Engineer: How does an antibody grip a surface that mixes aromatic rings with acidic loops? That is the problem posed by this site on a DUF551 domain-containing protein from Betaproteobacteria.

The target sequence is: MHLNPLQRLLRWISVEESLPDSDLTVMTFSPVGSDDPVWLGYWDGEFWYSAEGFRIFVTHWMEFPEPPTEASHGA

The starting Fv is: VH: EVQLQQPGPVLVKPGPSVKISCKASGFTFTDYFMHWVKQSHGKSLEWIGLVIPASGKTYYNQQFKGKATLTVDTSSSTAYMDLNSLTSEDSAVYYCTRPGFFRRGMDVWGTGTTVTVSS VL: QIVLTQSPALMAASPGEKVTITCSVSSSSIFGLLHWYQQKSETSPKPWIYGTSNLASGVPVRFSGSGSGTSYSLTISSMEAEDAATYYCQQHFNHTSTFGGGTKLEIK

Predicted starting complex, target first:
Amino acid sequence: MHLNPLQRLLRWISVEESLPDSDLTVMTFSPVGSDDPVWLGYWDGEFWYSAEGFRIFVTHWMEFPEPPTEASHGA
Amino acid sequence: EVQLQQPGPVLVKPGPSVKISCKASGFTFTDYFMHWVKQSHGKSLEWIGLVIPASGKTYYNQQFKGKATLTVDTSSSTAYMDLNSLTSEDSAVYYCTRPGFFRRGMDVWGTGTTVTVSS
Amino acid sequence: QIVLTQSPALMAASPGEKVTITCSVSSSSIFGLLHWYQQKSETSPKPWIYGTSNLASGVPVRFSGSGSGTSYSLTISSMEAEDAATYYCQQHFNHTSTFGGGTKLEIK
Repeated sequence: MHLNPLQRLLRWISVEESLPDSDLTVMTFSPVGSDDPVWLGYWDGEFWYSAEGFRIFVTHWMEFPEPPTEASHGA
Repeated sequence: EVQLQQPGPVLVKPGPSVKISCKASGFTFTDYFMHWVKQSHGKSLEWIGLVIPASGKTYYNQQFKGKATLTVDTSSSTAYMDLNSLTSEDSAVYYCTRPGFFRRGMDVWGTGTTVTVSS
Repeated sequence: QIVLTQSPALMAASPGEKVTITCSVSSSSIFGLLHWYQQKSETSPKPWIYGTSNLASGVPVRFSGSGSGTSYSLTISSMEAEDAATYYCQQHFNHTSTFGGGTKLEIK
């Protein structure tokens, strides 16, 4: 069984498995220190930051899914 | 108690430079970006740029490239802004400010430093 | 680059009037992270409304914020003299920050 590209993009990826491209905004999971453990952030090549400019401790990340493909239902 | 302390008013001559400090206390200095903002008398707020204390990386509003230089000293938890080639147009109040946690905006503002450039 | 446009630049209101100040955003991708600050003469800006609709500590409940996408507003349900000030909208994301031009609100 092969995962389709969307299923692969929608899983949480451990930072121990891989890191996203530098400065790419992704969804982040930070289990410690926040009321918002799932948020927006990026890896800058050295540290993880929230998109709002503070350092976060990230255990997992996930790329944003691609926008929905518009169905051609008489559009 | 979270604070950003800036010096009181400074009077300087046109031409040389001035360096303004922003001393952080009550939080981990290297965990937050530090932004700088200019406000000329009776004018709106202008974003100058930011520095990332953990790395020293800087990002500038294009209008302030070459005018402002942002640095940090992490051992003293202090951010600095250096304004060069001073003219009367640099007379303003300058603030340092720090973003807050998620969705909080800029939740801590420095006390402001009034720079007056006079001949 | 994201541009924030406030309207009106200047207005006056009588005590008890409803006041609405708007902030238009050149891009819809700010995730509702639009913030408002109150500034009175000779003082630092004060956090007022954050994340579109959340009142900062100590802000009277007559203030409210709303909006989504490219259109945001700050509303005072009943103007009071102490509300006379300049209000700025602002956003910051990744490595930039942008302020609106401000709305100076005067008491009639």

Analyst: It has to cover the rings while giving nearby polar groups partners. All structures and binding changes here are computed predictions, not observations. Numbering is sequential along each chain. HC and LC mark the antibody's heavy and light chains; unprefixed residues are the target's.

Engineer: Should I expect LC F93Y to leave binding intact, or change it?

Analyst: Change it, for the worse, in the prediction. Phenylalanine lies against target L40 and A51, while tyrosine keeps only A51. The added hydroxyl may suit that nonpolar patch poorly.

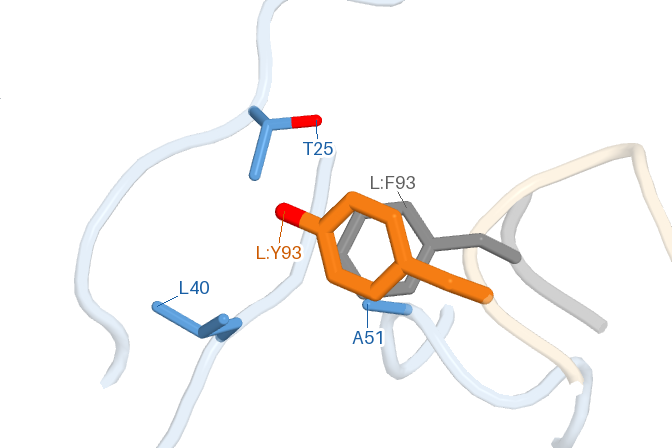
LC F93Y near target T25, L40 and A51, with the old side chain gray, the new one orange and target residues blue. Here and below, any dashes link polar atoms that lie close in one sampled model; the text follows the consensus of the predictions, so the two can differ.

Engineer: Would HC F101H be preferred over the parent sequence?

Analyst: Yes, it is predicted to bind better. Both rings rest on target F54, so the contacts don't explain the gain, though a smaller, more polar ring may be easier to accommodate. This mutation joins the parent sequence.

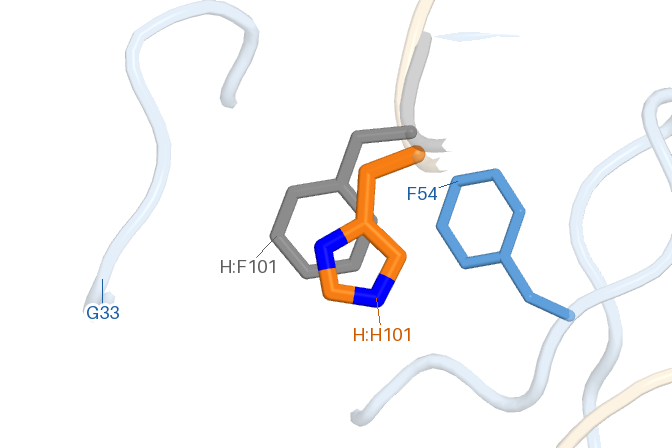
HC F101H with target G33 and F54.

Engineer: Say whether LC H95Y hurts or helps.

Analyst: It hurts predicted binding. Tyrosine still touches target Y42 and now reaches D23, but it trades histidine's hydrogen bond with Y42 for one with D23. LC L33 also loses W39. The original bond may be the better placed, and histidine stays.

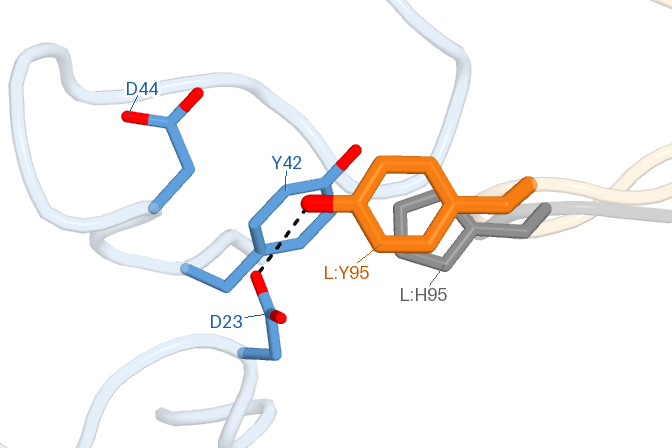
LC H95Y with target D23, Y42 and D44.

Engineer: Could you check whether HC K57R/H101L with LC L33F gives the target a stronger partner?

Analyst: No, a much weaker one, as modelled. HC R57 keeps lysine's bonds to target D44 and adds a salt bridge to D23, and HC L101 still meets F54. LC F33 sits on L40 and A51, whereas leucine covered W39 and E52, and LC F31 picks up F64. The new contacts don't rescue the combination, and no single mutation can be blamed. All three are dropped.

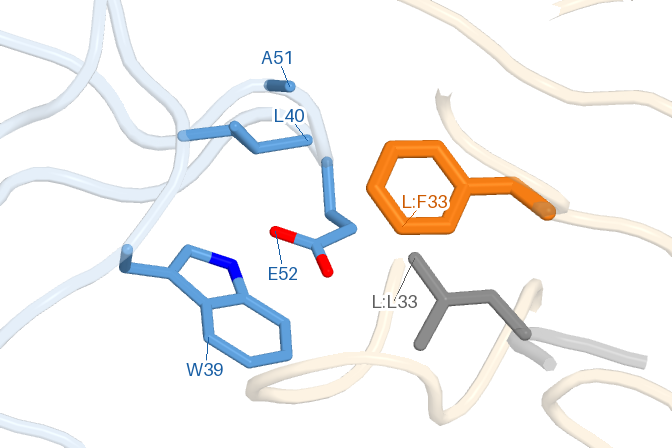
LC L33F, one of this step's mutations, with target W39, L40, A51 and E52.

Engineer: Does HC G100A change binding or leave it intact?

Analyst: It changes predicted binding for the worse. Either residue only grazes target F54, so the contacts offer no explanation. Glycine may allow a CDR-H3 backbone shape that alanine strains.

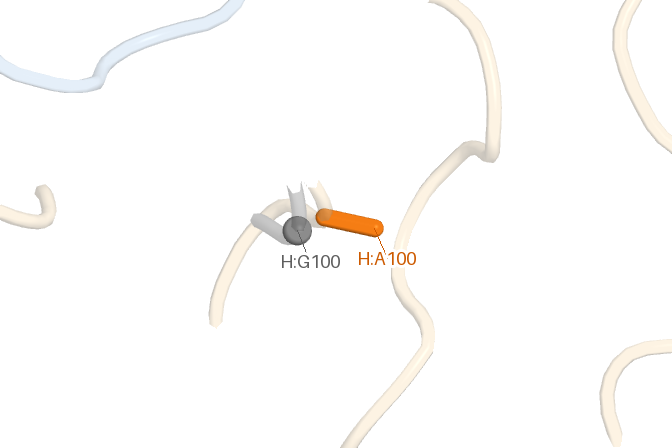
HC G100A, with no target residue near enough to draw.

Engineer: Would HC F33A be preferred for engaging the target?

Analyst: No, the parent sequence is predicted to bind far better. Its phenylalanine covers target Y49 and G53, and its backbone hydrogen-bonds to that of G53. The alanine variant cannot be placed reliably. Glycine leaves a flat surface for a ring to lie on, which a methyl group probably cannot fill.

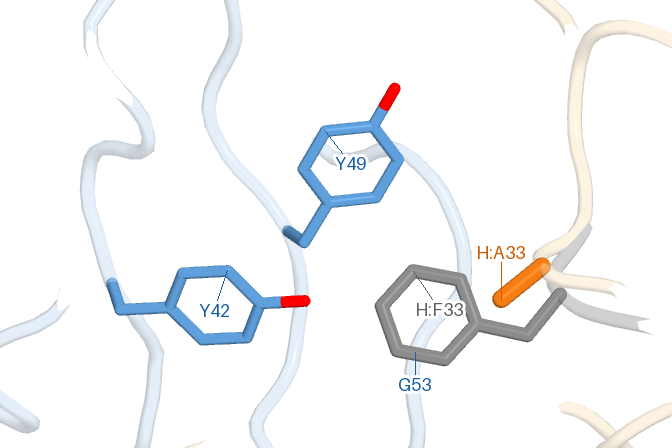
HC F33A with target Y42, Y49 and G53.

Engineer: Does HC R103F help or hurt?

Analyst: It hurts badly, by prediction. Arginine forms a salt bridge with target D36, lies along W39 and hydrogen-bonds to E52 through backbone. Phenylalanine cannot pair with the acid, although the variant's binding geometry is too uncertain to show what else changes.

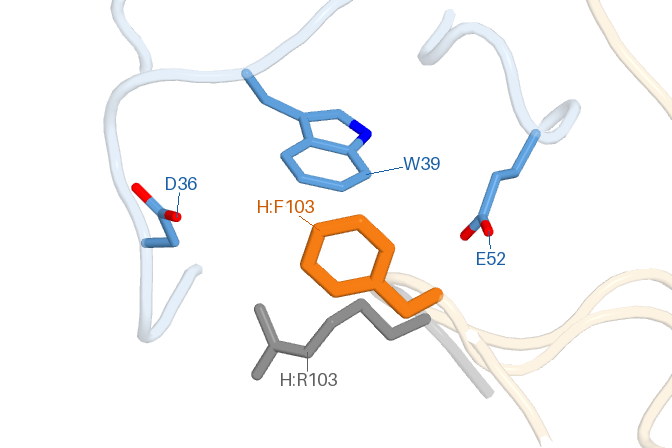
HC R103F with target D36, W39 and E52.

Engineer: Would HC R103M make a stronger partner?

Analyst: No, it is expected to be far weaker. Methionine preserves the W39 packing and the bond to E52, but the D36 salt bridge goes, as does LC L33's contact with W39. With both neutral replacements faring poorly, the positive charge seems important, and arginine stays.

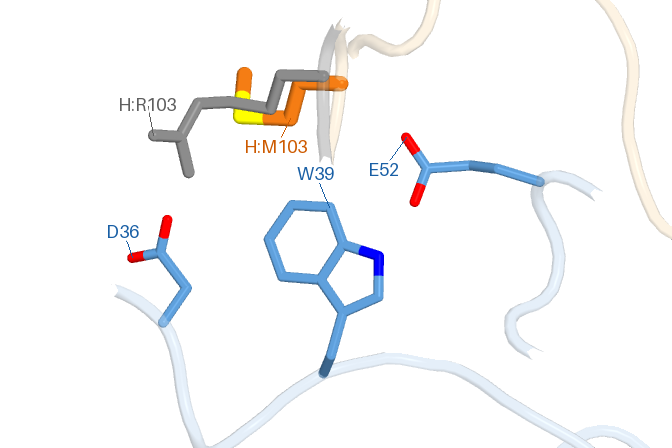
HC R103M with target D36, W39 and E52.

Engineer: What should I expect from HC D31P, intact binding or a change?

Analyst: A large predicted change for the worse. The backbone hydrogen bond with target R55 survives, but aspartate's packing against R55 disappears, and LC L33 again loses W39. Proline removes an acid beside a positive residue and constrains the loop; either could contribute.

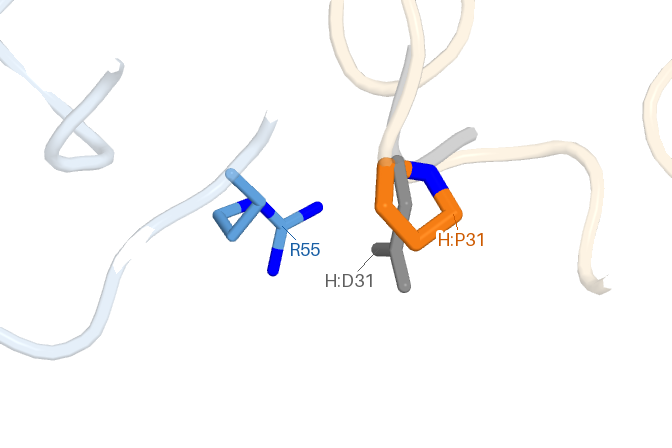
HC D31P with target R55.

Engineer: Would HC D31E with LC F31L/N94K be preferred over the parent sequence?

Analyst: Yes, it binds better in the model. HC E31 retains both the packing and the backbone bond with target R55. LC K94 keeps asparagine's hydrogen bonds to T25 and the A51 backbone, adds one to the D23 backbone, and rests on Y42 and A51. Meanwhile LC L31 only brushes L40, where phenylalanine packed, and HC F102 loses S34.

Lysine's long chain and polar tip plausibly suit this spot, but the mutations come together, so none can take the credit. All three enter the parent sequence.

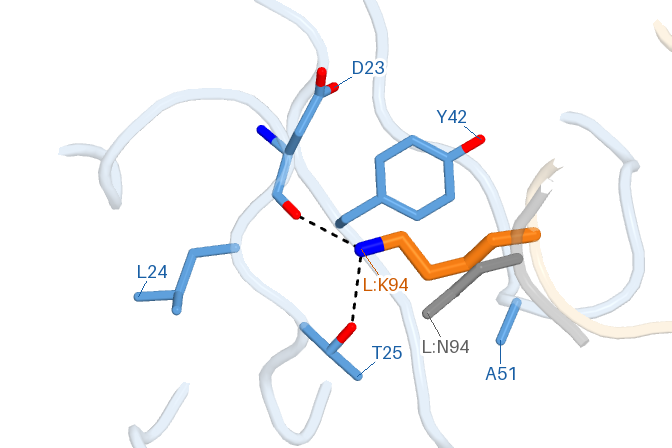
LC N94K, one of this step's mutations, with target D23, L24, T25, Y42 and A51.

Engineer: Say whether LC L33G helps or hurts binding.

Analyst: The prediction is that it hurts greatly. Leucine presses against target E52, while glycine makes no lasting contact. HC F102 regains S34, but that does not compensate. Removing the side chain probably leaves a gap and may loosen the loop.

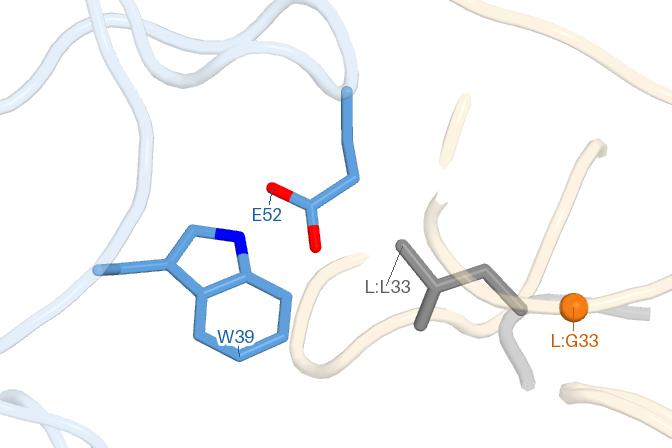
LC L33G with target W39 and E52.

Engineer: Could you check whether HC P99F gives a stronger partner?

Analyst: No, a far weaker one is predicted. Proline fits against target E52 and G53, and the phenylalanine variant has no dependable placement. A bulky ring could crowd that close approach while giving up proline's hold on the backbone.

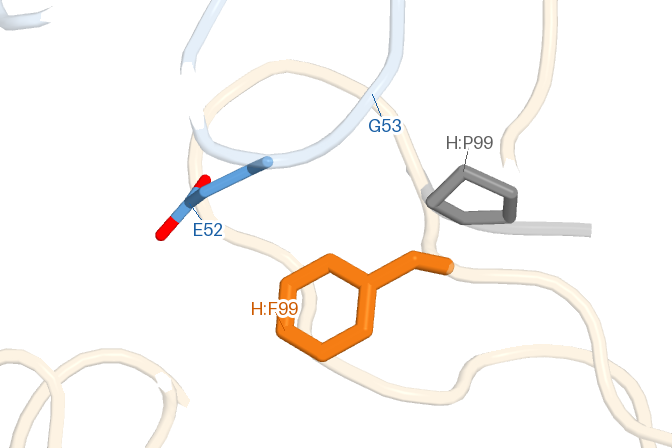
HC P99F with target E52 and G53.

Engineer: Should HC G100W leave binding as it is?

Analyst: No, modelled binding becomes much worse. Tryptophan only skims target E52 and F54, hardly more than glycine does. HC F102 loses D36, W39 and F54 while gaining S34, and LC I30 picks up L40 and F64. The extra bulk appears to rearrange the interface at the expense of CDR-H3's aromatic packing.

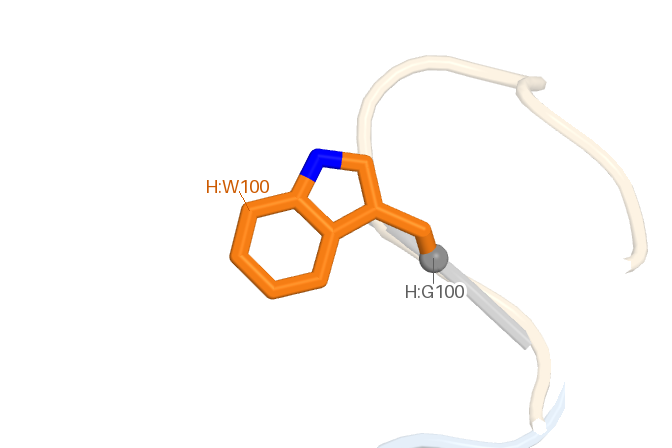
HC G100W, with no target residue within drawing range.

Engineer: Is HC P99I/F102I with LC F93Y preferable to the parent sequence?

Analyst: No, predictions strongly favor the parent sequence. There, HC P99 meets target E52 and G53, HC F102 spans D36, W39 and F54, and LC F93 touches A51. The variant's position on the target is unresolved. LC F93Y was unfavorable alone, as was another replacement of HC P99, but the loss cannot be divided among these mutations.

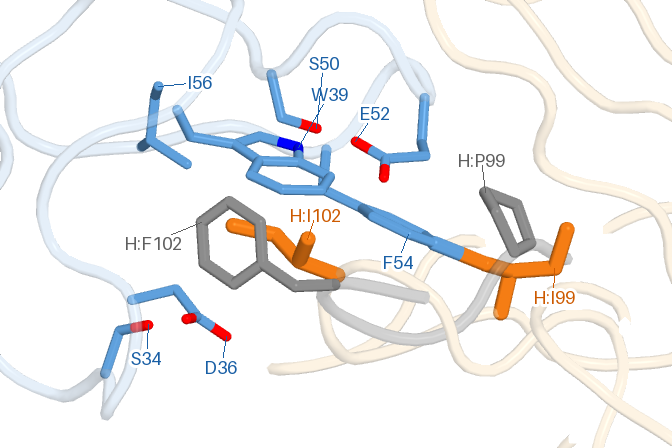
HC P99I/F102I with target S34, D36, W39, S50, E52, F54 and I56.

Engineer: Does HC G100P hurt or help?

Analyst: It hurts predicted binding severely. Glycine's faint touch on target F54 goes, HC P99 loses E52 and G53, and HC F102 loses F54. Alanine, tryptophan and proline all fare worse here, suggesting that glycine lets the loop position its neighbors.

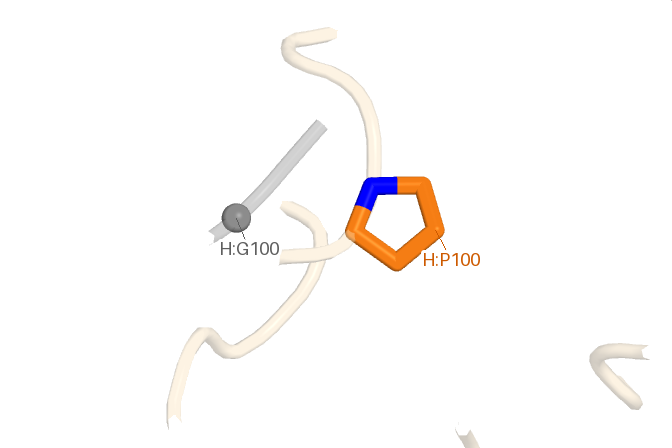
HC G100P, with no target residue close enough to show.

Engineer: Which design comes out best overall?

Analyst: The one carrying HC D31E/F101H and LC F31L/N94K. It is predicted to bind better than the start, with moderate confidence in the modelled interface.

Its sequence is: VH: EVQLQQPGPVLVKPGPSVKISCKASGFTFTEYFMHWVKQSHGKSLEWIGLVIPASGKTYYNQQFKGKATLTVDTSSSTAYMDLNSLTSEDSAVYYCTRPGHFRRGMDVWGTGTTVTVSS VL: QIVLTQSPALMAASPGEKVTITCSVSSSSILGLLHWYQQKSETSPKPWIYGTSNLASGVPVRFSGSGSGTSYSLTISSMEAEDAATYYCQQHFKHTSTFGGGTKLEIK

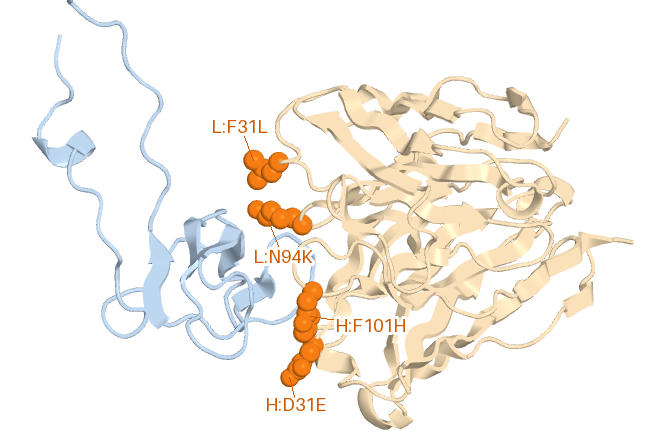
The final complex, with the target pale blue, the binder pale orange and side chains that differ from the start as orange spheres.

Engineer: So what does this target want from a binder?

Analyst: The predictions favor a close fit around target E52, G53 and F54. That means an aromatic ring at HC 33 over Y49 and G53, compact proline at HC 99, leucine at LC 33 against E52, and histidine over phenylalanine at HC 101 beside F54. HC F102 covers W39 and F54, though it is never changed alone.

Around that core, they favor arginine at HC 103 for D36, histidine at LC 95 for Y42, and phenylalanine over tyrosine at LC 93. An acid at HC 31 beside R55 and lysine at LC 94 near D23 and T25 belong to the best design, although glutamate and lysine are supported only as part of a combination.

They argue against neutralizing HC R103, stripping the side chains of HC F33 or LC L33, putting proline at HC 31 or bulk at HC 99, and replacing HC G100, which seems to matter for loop shape despite scarcely meeting the target.